User: The target is a bacterial DUF3850 domain-containing protein.

Target sequence: MIHQLKVLPDYYQAVIDRRKTFEIRKNDRDFQVGDLVILKEFDGAEFTKRNAKAQITYICDYAQSEDYVVFSIKLIEIGSGRECQNVLT

Starting antibody Fv: VH: EVQLVESGGGLVQPGGSLRLSCAASGFTLSISIIHWVRQAPGKGLEWVASIFPVMGSISYADSVKGRFTISADTSKNTAYLQMNSLRAEDTAVYYCARTSIEFPDPDLPVYFIAYWGQGTLVTVSS VL: DIQMTQSPSSLSASVGDRVTITCRASQSVYGLLAWYQQKPGKAPKLLIYSASTLQSGVPSRFSGSRSGTDFTLTISSLQPEDFATYYCQQNAYGYTFGQGTKVEIK

Predicted complex (target, then binder):
């Protein structure tokens, strides 16, 4: 399954630098290990055209609330301006 | 209810070491983002360090990098700040705090610090 | 490094006054700004996040706004319990606090 997600610029930069290897998201869709996520950079008003494809590798609950889920991501592709480009694993 | 209780502050000489503790209750610390934020007497707030234990994510402010170590003990639901090579400018009240997350848009998480402990005073003086 | 500059550093006001505090970011932080209230001997208390969203339990006399890199906290009618120091904090690029604005009794 493929999920479209927004990410603020600082967090996007941290993801593509592999400094941020996780996401905390609303538990409002059925995230599963093996699913793909498209992280689309969003500056608070509009998309910046940067995006990245990643795979969910681990999922746990965010213990304070059943409304949230925490998952680990492995970066697959980095896009700029048009389409994601493959990223060597 | 969410609670954070700091302890371990005190008087220490320059170059000394001190370990602060942040005991958490009302939530599971290992799956939470925990921060240390300090405030020098009569001064403003300064972020020091953050940890997300389950993901192994740690970050430090430049002013403390290489001298301070943030850690967590999941069996005790407690975070720590090990402070080494202390300097006079490290004198402050040290707060433990926890991130809250909101979604102004269902697909956009925003992180902010909402829960704070009472603080513990560290004084670095000859 | 992002600098957060608050103005004024302090102000004196009377109960019932409209109070405005400004925070300027040295570069765009988008709308990712929080406002905190801190009373002497107490931890900071979150008032506003995302520039203009009121935290649960915060009185409606508090409001926040943004114009570019300028952010404003407004207290529409100052109450006795509002005498405190107020901090802005950006969370677009790590966590940077302003230096604070002390609101005192006139």
């Amino acid at each position: 399954m493929i999920h479209q997600l927004k990410v603020l610029p600082d967090y996007y930069q941290a993801v593509i630098d592999r400094r941020k290897t996780f996401e905390i998201r609303k538990n409002d869709r059925d995230f599963q290990v093996g699913d793909l996520v498209i992280l689309k950079e969003f500056d608070g008003a509009e998309f910046t055209k940067r995006n990245a494809k990643a795979q969910i590798t681990y999922i746990c609950d965010y213990a304070q609330s059943e409304d949230y889920v925490v998952f680990s991501i492995k970066l697959i592709e980095i896009g700029s301006g048009r389409e994601c480009q493959n990223v060597l694993t | 209810e969410v609670q954070l209780v700091e302890s371990g502050g005190g008087l220490v000489q320059p170059g000394g070491s001190l370990r602060l503790s942040c005991a958490a209750s009302g939530f599971t610390l290992s799956i939470s983002i925990i921060h240390w934020v300090r405030q020098a007497p009569g001064k403003g707030l300064e972020w020091v360090a953050s940890i997300f234990p389950v993901m192994g994510s740690i970050s430090y402010a430049d002013s403390v990098k290489g001298r301070f170590t943030i850690s967590a003990d999941t069996s005790k639901n407690t975070a720590y700040l090990q402070m080494n090579s202390l300097r006079a400018e490290d004198t402050a009240v040290y707060y433990c705090a926890r991130t809250s997350i909101e979604f102004p848009d269902p697909d956009l998480p925003v992180y902010f610090i909402a829960y704070w402990g009472q603080g513990t005073l560290v004084t670095v003086s000859s | 490094d992002i600098q957060m500059t608050q103005s004024p550093s302090s102000l004196s006001a009377s109960v019932g006054d409209r109070v405005t505090i400004t925070c300027r970011a040295s570069q765009s932080v988008y709308g990712l700004l929080a406002w905190y209230q801190q009373k002497p001997g107490k931890a900071p208390k979150l008032l506003i996040y995302s520039a203009s969203t009121l935290q649960s339990g915060v009185p409606s006399r508090f409001s926040g706004s943004r114009s570019g890199t300028d952010f404003t906290l407004t207290i529409s009618s100052l109450q006795p319990e509002d005498f405190a120091t107020y901090y802005c904090q950006q969370n677009a690029y790590g966590y940077t606090f302003g230096q604070g604005t002390k609101v005192e009794i006139k």

All structures and effects discussed here come from computation, not experiment.

With each chain numbered sequentially, light Ala92 in CDR-L3 only grazes target Asp10. Is the A92T variant worse at binding than the starting design?

Expert: No, it is predicted to be better, and the replacement is kept. Threonine rests against target Asp10, so its extra bulk probably fills a gap.

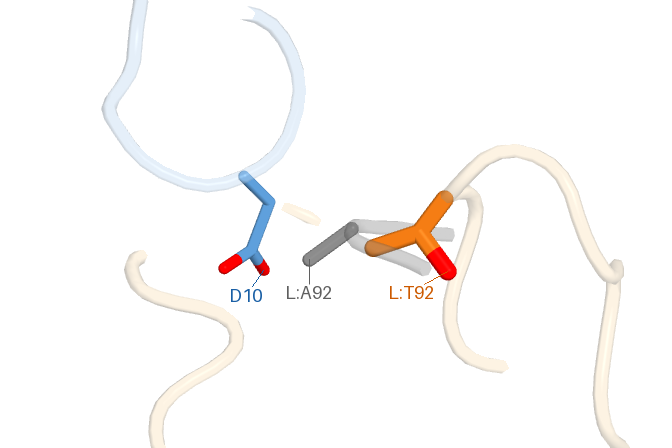
Light A92T by target Asp10, with the old binder overlaid on the new pose (old side chain gray, new orange, target blue). Each close-up shows one of several predicted models, with close polar atoms joined by dashes; the discussion ignores those that don't recur across predictions.

User: Heavy Pro109 in CDR-H3 lies against target Arg25. How would P109N change the interaction?

Expert: It is expected to strengthen it, so it carries forward. Asparagine keeps that contact and hydrogen-bonds to the backbone of target Ile24. Proline cannot donate such a bond, which may explain the gain.

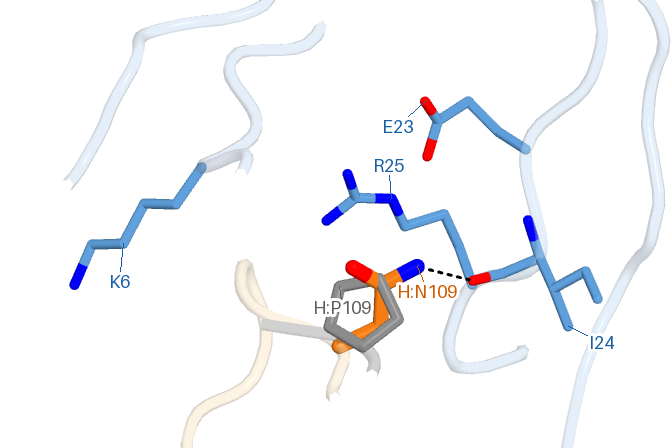
Heavy P109N beside target Ile24 and Arg25.

User: Heavy Ile31 in CDR-H1 brushes target Cys60, Ala63, Glu66 and Tyr68, while heavy Asn109 holds that backbone bond. Does heavy I31Y/N109H disrupt association?

Expert: Yes, predicted association is badly disrupted, and the pair is dropped. Tyrosine meets target Tyr62 and Ala63. Histidine touches target Tyr11 and bonds to Arg25, but loses the Ile24 bond. That loss may matter, though either replacement could be responsible.

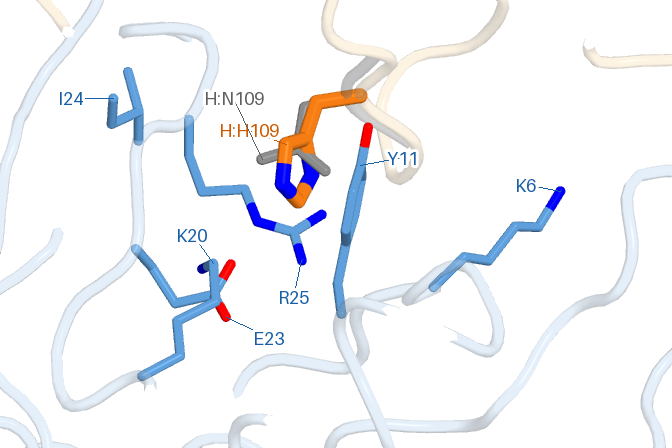
Heavy N109H near target Tyr11, Ile24 and Arg25.

User: Heavy Thr28 in CDR-H1 has no lasting contact, and light Tyr30 in CDR-L1 touches target Pro9 and Asp43. Does heavy T28F/light Y30K reduce affinity?

Expert: No, it raises predicted affinity, and both stay. Phenylalanine finds no stable partner, while lysine sits against target Asp43. Light Gly31 and Arg66 gain bonds to that aspartate's backbone, and light Leu32 reaches target Gly44. A positive charge plausibly suits this acidic spot, but neither replacement is tested alone.

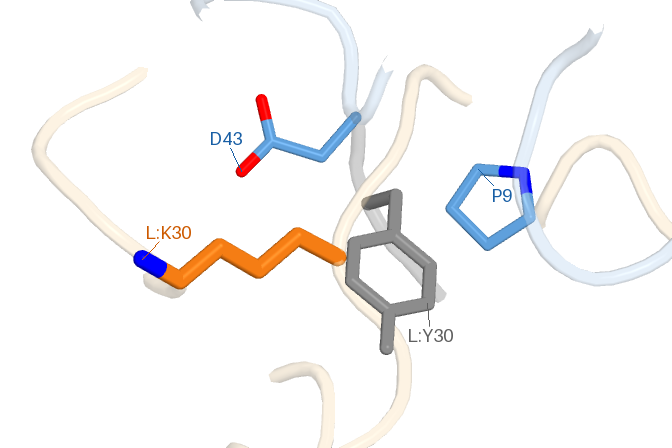
Light Y30K with target Pro9 and Asp43.

User: Heavy Ile101 in CDR-H3 contacts target Ile24, and light Val29 in CDR-L1 has no consistent partner. Does heavy I101Y/light V29A raise, lower or preserve binding?

Expert: It lowers predicted binding sharply, so neither is kept. Tyrosine still meets target Ile24, but light Leu32 leaves target Gly44 and light Tyr93 loses a bond to target Asp10. The ring may crowd its site, or alanine may undersupport its loop.

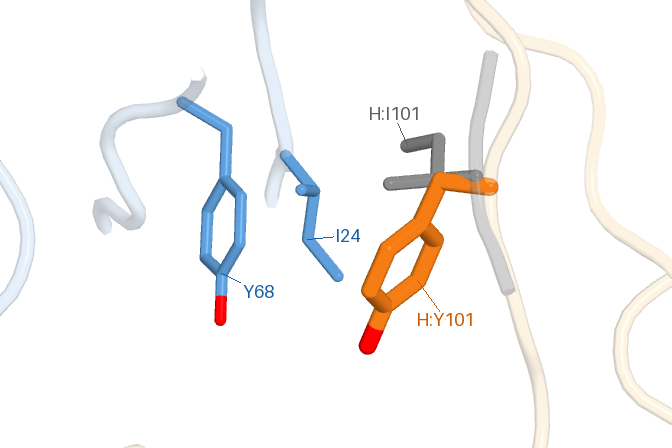
Heavy I101Y beside target Ile24 and Tyr68.

User: Heavy Met55 in CDR-H2 nestles against target Phe22, Tyr58 and Val70. If the M55F variant were made, would it lose grip?

Expert: Yes, its modelled grip loosens greatly, so methionine stays. The ring keeps target Phe22 and Val70 but trades Tyr58 for Phe71 and Ser72, and heavy Val54 leaves target Cys60. A flexible chain seems to fit this patch better than a rigid ring.

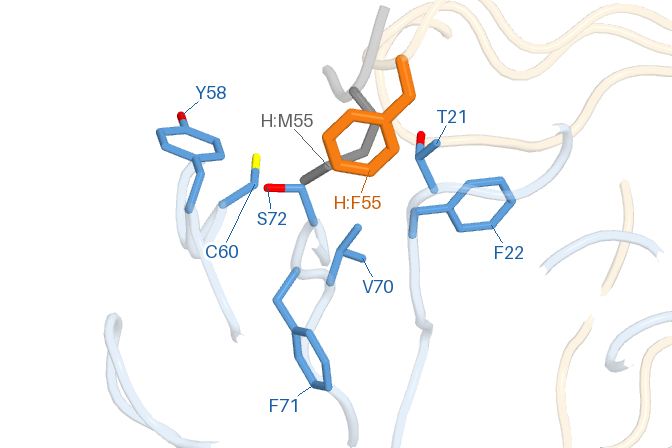
Heavy M55F among target Phe22, Tyr58, Val70, Phe71 and Ser72.

User: Heavy Ser30 in CDR-H1 skims target Tyr62, and light Asn91 in CDR-L3 touches target Leu8. Is heavy S30G/light N91D worse at binding than the best design so far?

Expert: No, it is computed to be better, and both carry forward. Glycine makes no lasting contact. Aspartate retains target Leu8 and adds contact and a hydrogen bond with Tyr11. A carboxylate is a good partner for a tyrosine hydroxyl, though glycine may also contribute.

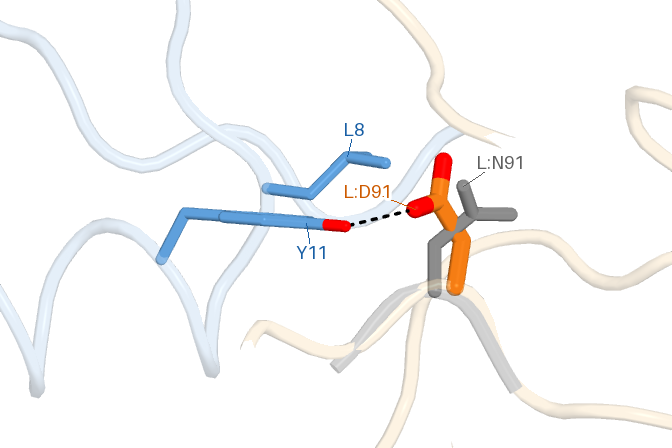
Light N91D with target Leu8 and Tyr11.

User: Heavy Phe52 in CDR-H2 covers target Phe22, Ile24 and Val70. How would F52A change the interaction?

Expert: It is predicted to weaken it severely, so phenylalanine remains. Alanine reaches only target Phe22, probably leaving a hollow over this hydrophobic surface.

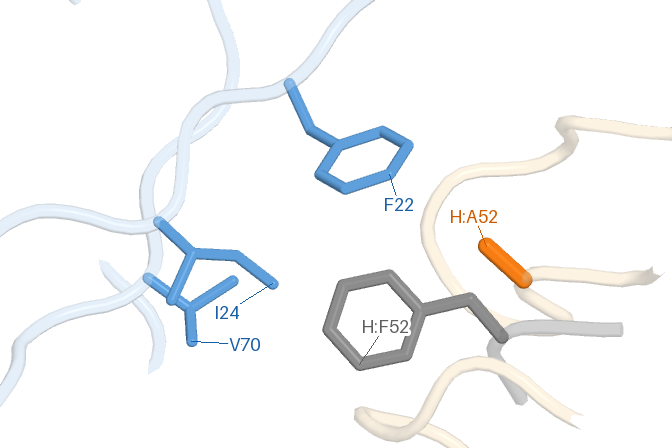
Heavy F52A facing target Phe22, Ile24 and Val70.

User: Light Leu32 in CDR-L1 rests on target Leu8 and Gly44. Does L32K disrupt association?

Expert: Yes, modelled association suffers greatly, and the variant is dropped. Lysine keeps only target Leu8, and the neighboring bonds to the target's Asp43 backbone disappear. A charge is probably costly in this nonpolar spot.

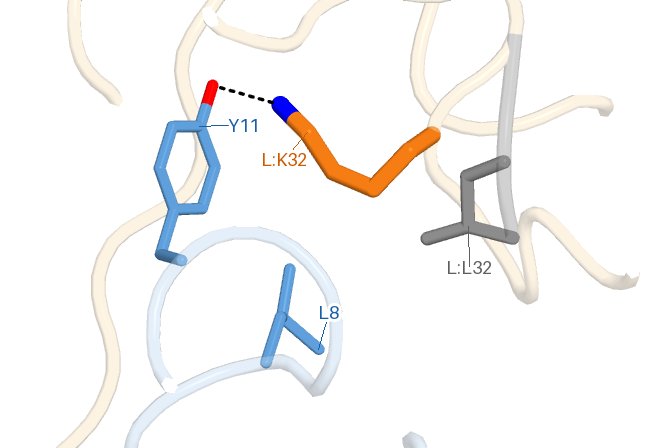
Light L32K near target Leu8 and Tyr11, with the old binder overlaid on the new pose.

User: Heavy Phe103 in CDR-H3 lies along target Arg25, Lys26 and Tyr68. Does F103Y reduce affinity?

Expert: No, predicted affinity is about the same, and phenylalanine stays. Tyrosine loses target Tyr68 but keeps Arg25 and Lys26, suggesting that either ring can cover their long side chains.

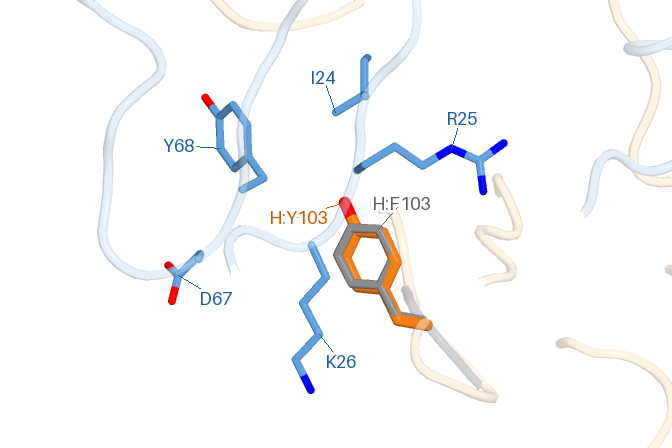
Heavy F103Y beside target Arg25, Lys26 and Tyr68.

User: Heavy Asn109 bonds to target Ile24 and touches Arg25. Light Tyr93 in CDR-L3 contacts target Tyr11, Ala14, Arg19, Lys20 and Phe22, with hydrogen bonds to Asp10 and Arg19. Does heavy N109F/light Y93W raise, lower or preserve binding?

Expert: It lowers computed binding steeply, and neither is kept. Phenylalanine meets target Tyr11, Lys20 and Arg25 but cannot make the Ile24 bond. Tryptophan retains only target Lys20, Phe22 and the Arg19 backbone bond. Both larger side chains border the same lysine, so crowding may add to the lost bonds.

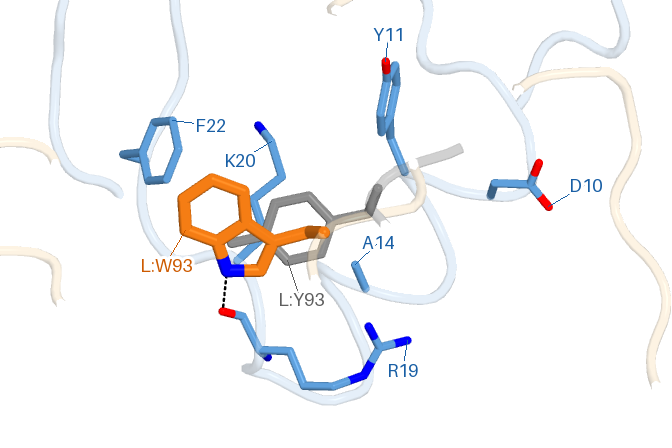
Light Y93W among target Asp10, Arg19, Lys20 and Phe22.

User: Heavy Ser57 in CDR-H2 touches target Phe22, as does light Tyr93 among its other contacts. Would heavy S57R/light Y93W lose grip?

Expert: Yes, its expected grip is far looser, so it is dropped. No reliable bound arrangement emerges, so contacts cannot explain why. Both variants carrying light Y93W fare badly, which casts suspicion on tryptophan without isolating it.

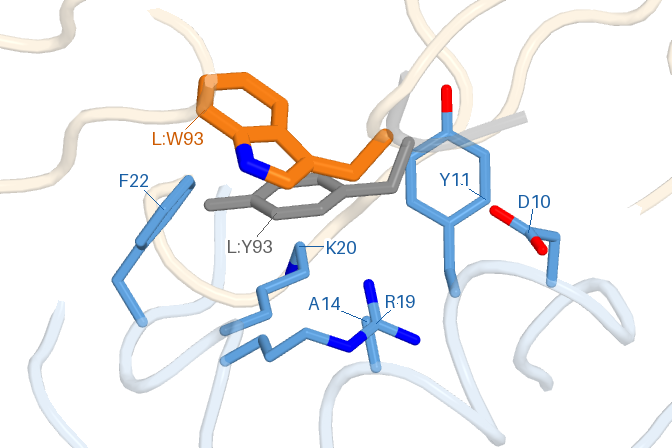
Light Y93W overlaid on the earlier design's pose, near target Tyr11, Arg19 and Phe22.

User: Light Asp91 touches target Leu8 and bonds to Tyr11. Is the D91M variant worse at binding than the best design so far?

Expert: Yes, it is predicted to be far worse, so aspartate stays. Methionine only grazes both residues, and light-chain contacts with target Asp43 and Gly44 are lost. The site appears to prefer a short hydrogen-bond acceptor.

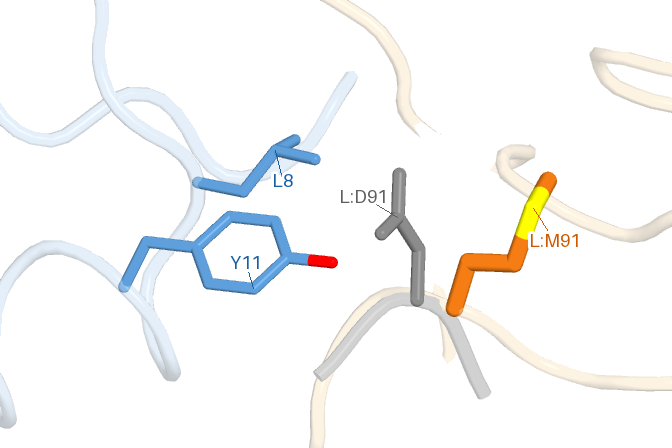
Light D91M with target Leu8 and Tyr11.

User: Heavy Ile31 now sits against target Tyr62 and Gln64. How would I31L change the interaction?

Expert: Little change in strength is predicted, and isoleucine remains. Leucine shifts to target Ala63, suggesting some tolerance for similarly sized aliphatic side chains.

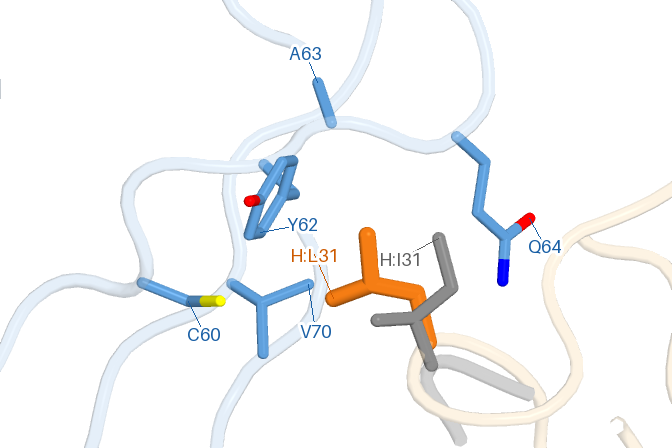
Heavy I31L beside target Tyr62, Ala63 and Gln64.

User: Light Leu32 still contacts target Leu8 and Gly44. Does L32F disrupt association?

Expert: No, modelled association is essentially unaffected, and leucine stays. Phenylalanine holds both contacts. Given the result with lysine, nonpolar character seems to matter more here than exact shape.

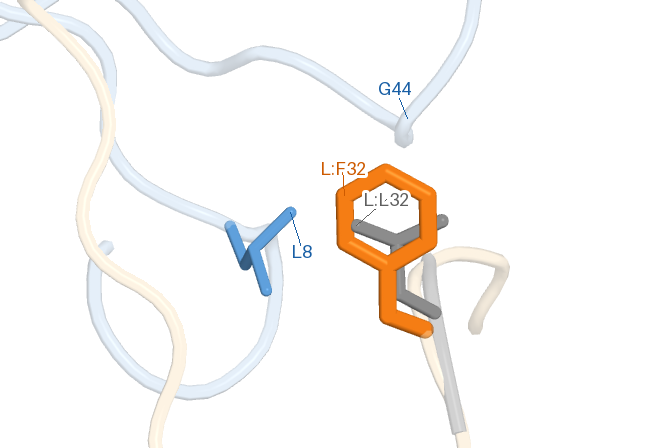
Light L32F with target Leu8 and Gly44.

User: Heavy Asn109 still bonds to target Ile24 and leans on Arg25. Does N109S reduce affinity?

Expert: No, it raises predicted affinity and is kept. Serine gives up target Arg25 but preserves the Ile24 backbone bond, perhaps making it with less crowding.

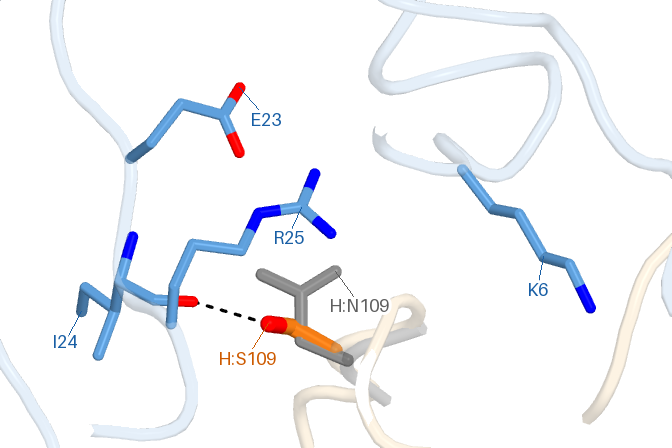
Heavy N109S beside target Ile24 and Arg25.

User: Which design comes out best overall?

Expert: The one with heavy T28F/S30G/P109S and light Y30K/N91D/A92T. It is predicted to bind far better than the start, with a confidently modelled interface.

Its sequence: VH: EVQLVESGGGLVQPGGSLRLSCAASGFFLGISIIHWVRQAPGKGLEWVASIFPVMGSISYADSVKGRFTISADTSKNTAYLQMNSLRAEDTAVYYCARTSIEFPDPDLSVYFIAYWGQGTLVTVSS VL: DIQMTQSPSSLSASVGDRVTITCRASQSVKGLLAWYQQKPGKAPKLLIYSASTLQSGVPSRFSGSRSGTDFTLTISSLQPEDFATYYCQQDTYGYTFGQGTKVEIK

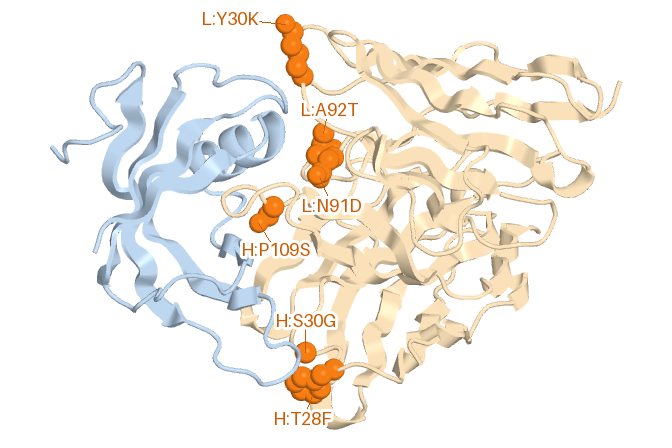
The final complex, with the target pale blue, the binder pale orange and the changed side chains as orange spheres.

User: What does this target want from a binder?

Expert: The predictions favor hydrophobic cover over target Phe22, Ile24 and Val70, from a ring at heavy 52 and flexible methionine at heavy 55. They also favor a small hydrogen-bond donor at heavy 109 for the target's Ile24 backbone, aspartate at light 91 for target Tyr11, and threonine at light 92 against target Asp10. Light 32 takes leucine or phenylalanine, and heavy 103 phenylalanine or tyrosine. Heavy Asp105 and Asp107 form modelled salt bridges with target Lys6 and Arg29, though no variant tests them.

The predictions disfavor alanine at heavy 52, phenylalanine at heavy 55, lysine at light 32 and methionine at light 91. Less certainly, because the evidence comes from paired replacements, they favor lysine at light 30, tyrosine at light 93, and keeping rings out of heavy 31, 101 and 109.